Designing a minibinder for a peptidase C39-like protein

The target is a peptidase C39-like domain-containing protein from Bacillota.

Target sequence: MDISISRPELFNIIDEKTTNVFFGGNQDWYTEEWSRRAGCGPTCAANILAYLALTRPELKALYGFENMSLAAFAEHMEDVNKFVTPGNMGLNRTEMFTDGVADFTRSRGISLKPHVFGVTTNMAPNRAPAAALAEFVKAGLESDCPIGFLNLTKGRVKNLQSWHWITITAASIEEKSLIADASDEGLHRRFDLRLWYLSTRLPGGLVYFMHY

Starting binder sequence: MAAFFQFIGEMKKVEDKEDLDKKLDERLPFLKESKELKKLLIEIIEALKKGDYKKVIELSKKFIEKMDKFFDEN

Predicted starting complex, target first:
Amino acid sequence: MDISISRPELFNIIDEKTTNVFFGGNQDWYTEEWSRRAGCGPTCAANILAYLALTRPELKALYGFENMSLAAFAEHMEDVNKFVTPGNMGLNRTEMFTDGVADFTRSRGISLKPHVFGVTTNMAPNRAPAAALAEFVKAGLESDCPIGFLNLTKGRVKNLQSWHWITITAASIEEKSLIADASDEGLHRRFDLRLWYLSTRLPGGLVYFMHY
Amino acid sequence: MAAFFQFIGEMKKVEDKEDLDKKLDERLPFLKESKELKKLLIEIIEALKKGDYKKVIELSKKFIEKMDKFFDEN
Repeated sequence: MDISISRPELFNIIDEKTTNVFFGGNQDWYTEEWSRRAGCGPTCAANILAYLALTRPELKALYGFENMSLAAFAEHMEDVNKFVTPGNMGLNRTEMFTDGVADFTRSRGISLKPHVFGVTTNMAPNRAPAAALAEFVKAGLESDCPIGFLNLTKGRVKNLQSWHWITITAASIEEKSLIADASDEGLHRRFDLRLWYLSTRLPGGLVYFMHY
Repeated sequence: MAAFFQFIGEMKKVEDKEDLDKKLDERLPFLKESKELKKLLIEIIEALKKGDYKKVIELSKKFIEKMDKFFDEN
């Protein structure tokens, strides 16, 4: 079965100077060099928060701009980066990501409930089966929520970066297949999430947010 | 790589060398099985403390490559 967020076109970010269209934010747009190097977490958070703001009238304060131009989205990314900050607490764990997002949404008078699927190494005892991961992804996308994805090792998935956050927007789910579509550095990336789950050697996780 | 830079940014705040050594083992237990990877990671963190960002970037790419190979072999 194929499932996606309802309005994937809202991930389109337009560079008004070149008319180029990106899919989600790119951490290279941060002004500070370290933010560009370390900014995958806050970029992922910015994607999620903008989508929720554009699709839920009660959450519109999470995106403080009138359009999805590159200039506007880059400012949104800077605003989110103040709370989901790469150099202060590290964003190599989902708790740090969800805590930073909660600080941002609180500053805008909003409270969101995080939903987290913690991923242990593929060698951990009592590990949740891959079907549980598929059900989590299905639940998030059916709720019209983009899903933040952290991997610390890409495992056997050659087209992922290790130690990286990306934003899942769609998935193709079968009994023994889980193929995800994501925004990665302003570009669309399709990858084998089930293979990642079965082969990753370090912890990771998936996160989405809902209104209470 | 960006989550790795976030990680070493947190670890650089650990000033005591024995505390850093212990925290690295707690956060990345596989380092107990590779003194080479652990030494490289400590070198990266020390370079970050000195603000040598060119060295940090260069060695971090090497660390991730060696880490991926370590898991392929073990």

All structures and binding outcomes here are computational predictions, and none has been measured.

The first variant, F7M in the binder's first helix, ranks about level with the start, which remains the working design. Phenylalanine rests against the target's N92 and W163, while methionine keeps W163 and trades N92 for L91. A flexible hydrophobic side chain seems able to stand in for the ring.

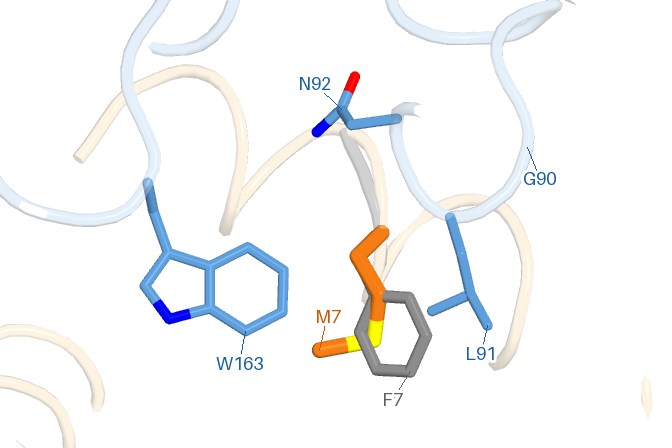
F7M beside target L91, N92 and W163, with the old side chain in gray, the new one in orange and target residues in blue. Throughout, dashed lines are the polar contacts of just the one model drawn; a bond that most other predictions lack is treated as absent in the text.

L48V+F71L brings no clear predicted change and is set aside. In helix 4, shortening binder L48 to valine loses its contact with target W34. In helix 5, leucine 71 keeps the phenylalanine's contacts with target R201 and L202 and adds T153. A loss in one place may be cancelling a gain in the other.

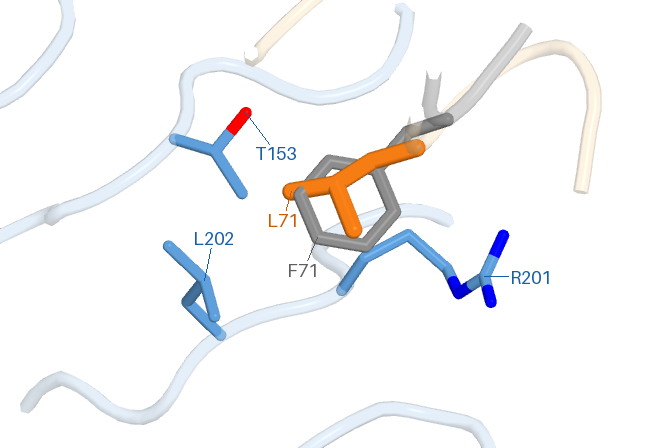
The F71L mutation with target T153, R201 and L202.

F5Y leaves the ranking much as it was, so the working design stays the same. Both rings lie against W34, R37 and A38 on a helical stretch of the target, and tyrosine's hydroxyl finds no new partner.

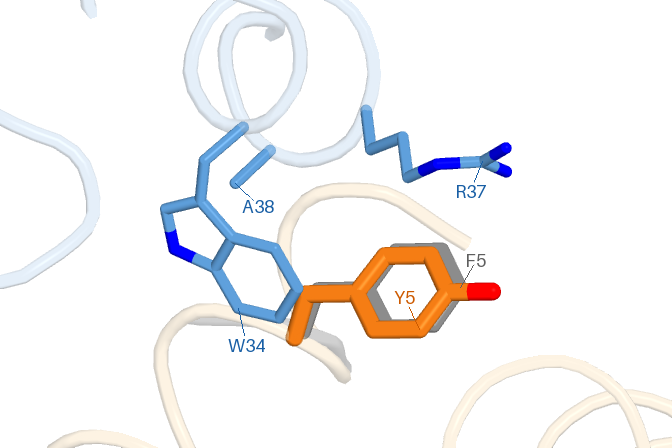
F5Y next to target W34, R37 and A38.

M1Y, at the binder's N-terminus, is also predicted to be neutral and is not kept. Methionine's backbone forms hydrogen bonds with target Q161, S162 and W163, whereas tyrosine retains only the bond to Q161. The contacts do not explain why this costs so little.

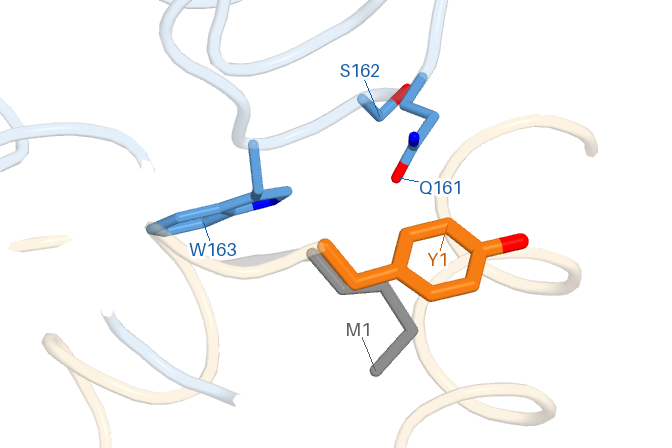
M1Y alongside target Q161, S162 and W163.

F4N ranks worse and is dropped. The phenylalanine in helix 1 sits against target W163. Asparagine instead makes a backbone hydrogen bond to that residue and touches target W165, while binder M1 loses its backbone bonds to target S162 and W163. A small polar amide is probably a poor substitute for a broad nonpolar ring beside tryptophan.

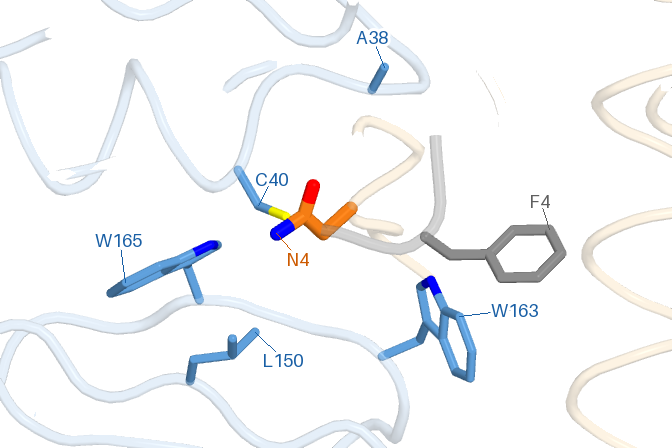
F4N near target L150, W163 and W165, with the old binder overlaid on the new pose.

F5E+F7W gives a predicted loss, and neither mutation is carried forward. Glutamate 5 still reaches target W34, R37 and A38, but forms no salt bridge with the arginine. Tryptophan 7 leaves target N92 and W163 for G90. The cause could be a charge on a formerly nonpolar contact, a ring too bulky to stay beside W163, or both.

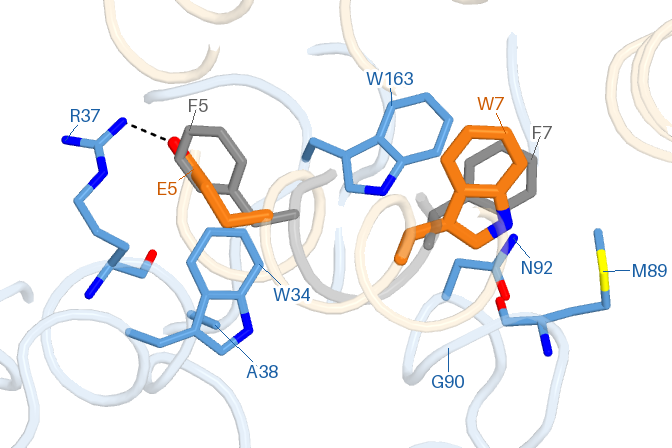
F5E+F7W among target residues including W34, R37, G90 and W163.

F71L on its own ranks better and becomes the working design. Leucine again adds target T153 while preserving the contacts with R201 and L202, including a backbone hydrogen bond to R201. Along the same helix, binder M67 now meets target L202, binder D68 hydrogen-bonds to target T153, and binder D72 forms a salt bridge with target R156. The smaller side chain may let helix 5 settle more closely against these loops. Since the earlier pairing with L48V was neutral, that mutation apparently offset the benefit.

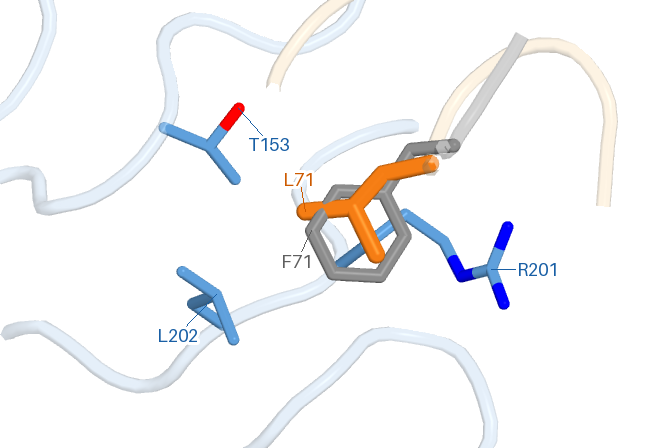
F71L beside target T153, R201 and L202.

With F4Q+I57L, the predicted loss is large, and the pair is discarded. Binder F4 previously touched target W163, and binder I57 in helix 5 touched target R37. The variant cannot be placed reliably on the target, so its new contacts are unknown. The F4N result casts suspicion on another amide at position 4, although I57L may contribute.

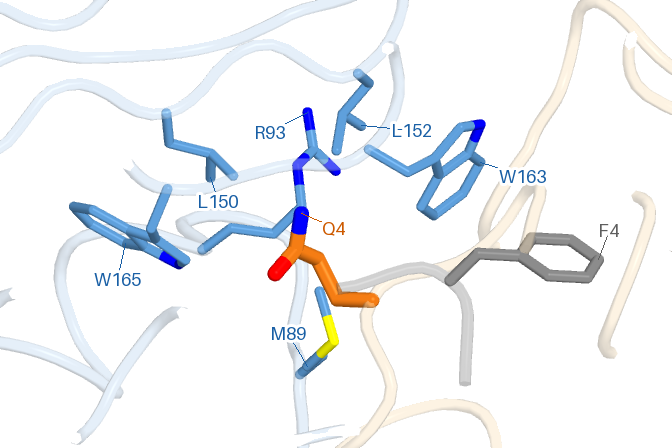
F4Q near target L150, W163 and W165, with the variant overlaid on the earlier design's pose.

E10H+F30Y ranks worse than the working design and is not adopted. In helix 1, histidine 10 touches target N88 where glutamate touched M89. In helix 3, tyrosine 30 stays against target L202 and adds a hydrogen bond to the backbone of R201. Binder M67, however, loses its contacts with target T153, W163 and L202. That lost packing may outweigh the new bond, though neither mutation can be singled out.

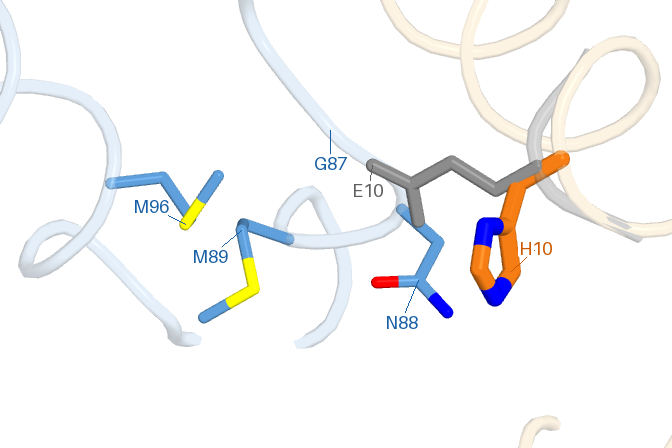
E10H with target G87, N88, M89 and M96.

F4Y produces a predicted loss, so phenylalanine stays. Tyrosine still lies against target W163, but binder I64 loses that tryptophan and binder M67 loses target T153 and L202. The extra hydroxyl seems to disturb how helix 5 sits. Every replacement tried at position 4 adds polarity, which suggests that the site prefers a wholly nonpolar side chain.

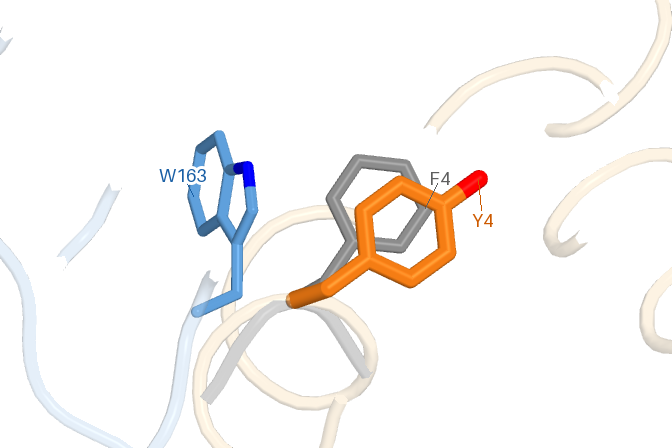
F4Y next to target W163.

A2G yields a predicted gain and joins F71L in the working design. At the start of helix 1, alanine touches target A38 and C40 and makes a backbone hydrogen bond with W163. Glycine keeps only the bond, so the contacts alone do not account for the gain. One possibility is that removing the methyl group relieves crowding or lets the backbone adopt a more comfortable shape.

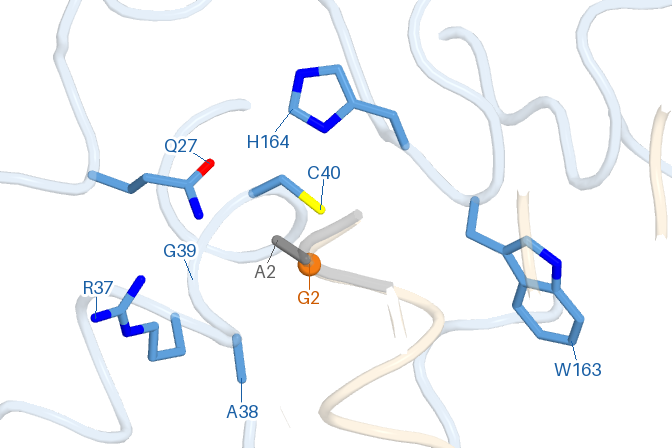
A2G among target residues including Q27, A38, C40 and W163.

E10N+Y53L ranks better, and both mutations enter the working design. Asparagine 10, like the glutamate it replaces, only grazes the target loop around N88 and G90. Leucine 53 in helix 5 keeps tyrosine's contact with target W34, and binder I8 now reaches W34 too. Closer hydrophobic packing around this tryptophan is a plausible reason, but neither mutation is tested alone.

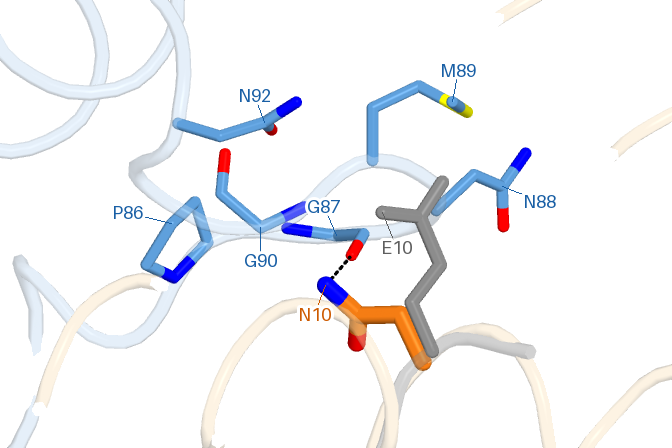
E10N beside the target loop residues P86 to G90 and N92.

F5I makes little difference to the ranking and is left out. Isoleucine covers target W34, R37 and A38 as phenylalanine does, although binder I8 loses its contact with W34. Position 5 appears not to need an aromatic ring when another sizeable hydrophobic group is present.

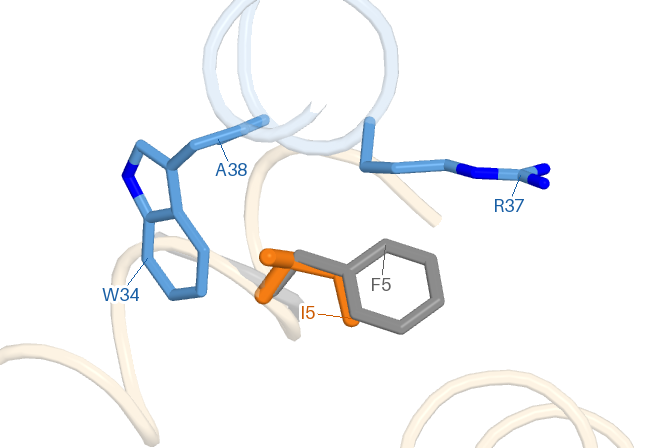
F5I with target W34, R37 and A38.

A3V+Q6G comes out roughly even, leaving the working design unchanged. Valine 3 keeps alanine's packing and backbone bond with target W163 and also reaches N92, L150 and H164. Further along helix 1, glycine 6 only brushes target A38 and P86, where glutamine rested against them. The added and lost contacts might balance, or both might matter little.

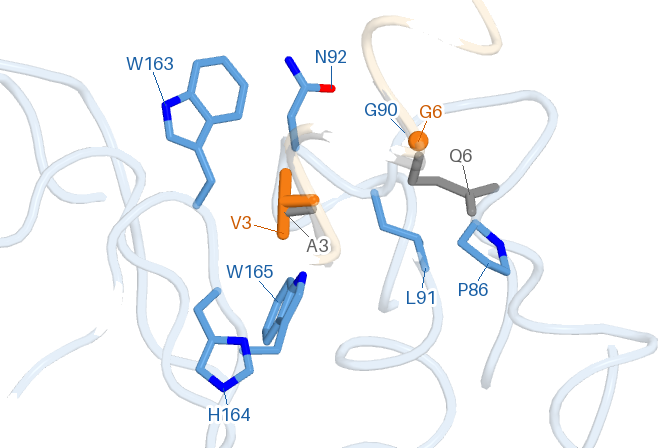
A3V+Q6G near target P86, N92, W163 and H164.

Q6G alone shows no clear predicted gain or loss and is not retained. The contacts with target A38 and P86 fade as before, so the glutamine side chain seems dispensable. This also implies that valine's extra contacts in the previous variant add little.

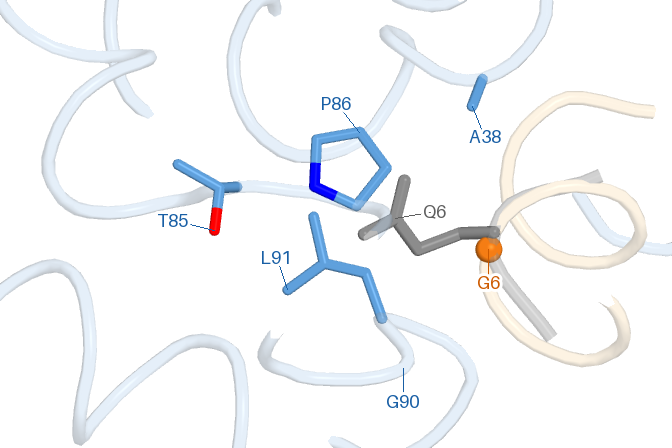
Q6G beside target A38, P86, G90 and L91.

The best design overall carries A2G+E10N+Y53L+F71L. It ranks far better than the start, and its interface is predicted with confidence.

Final binder sequence: MGAFFQFIGNMKKVEDKEDLDKKLDERLPFLKESKELKKLLIEIIEALKKGDLKKVIELSKKFIEKMDKFLDEN

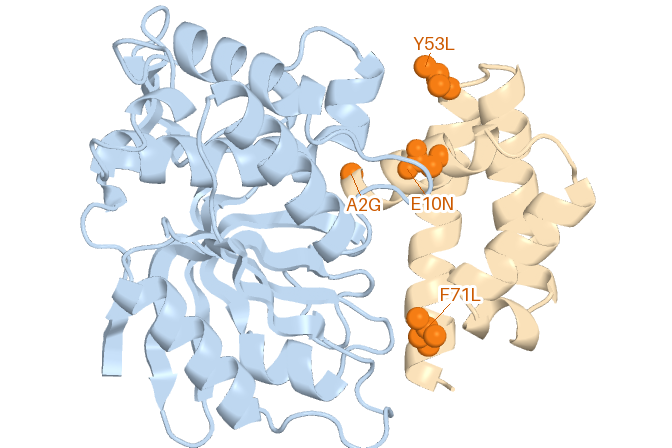
The final complex, with the target in pale blue, the binder in pale orange and side chains that differ from the start as orange spheres.

The predictions favor a binder that surrounds target W163, with backbone hydrogen bonds from binder positions 1 to 3 and nonpolar packing from A3, F4, F7, L28, I64 and M67. Phenylalanine is the best residue tried at position 4, glycine is preferred to alanine at position 2, and position 7 accepts phenylalanine or methionine. Around target W34, the favored design uses the hydrophobic binder residues F5, I8, L48 and L53, with tyrosine or isoleucine also tolerated at position 5. Against target T153, R201 and L202, leucine is preferred to phenylalanine at binder position 71, accompanied by polar links from binder D68 and D72 to target T153 and R156.

The same predictions argue against polar groups at binder position 4, against F5E+F7W and E10H+F30Y as pairs, and probably against shortening L48. They favor preserving the nonpolar packing around target W163, W34 and L202 over adding a hydrogen bond at its expense.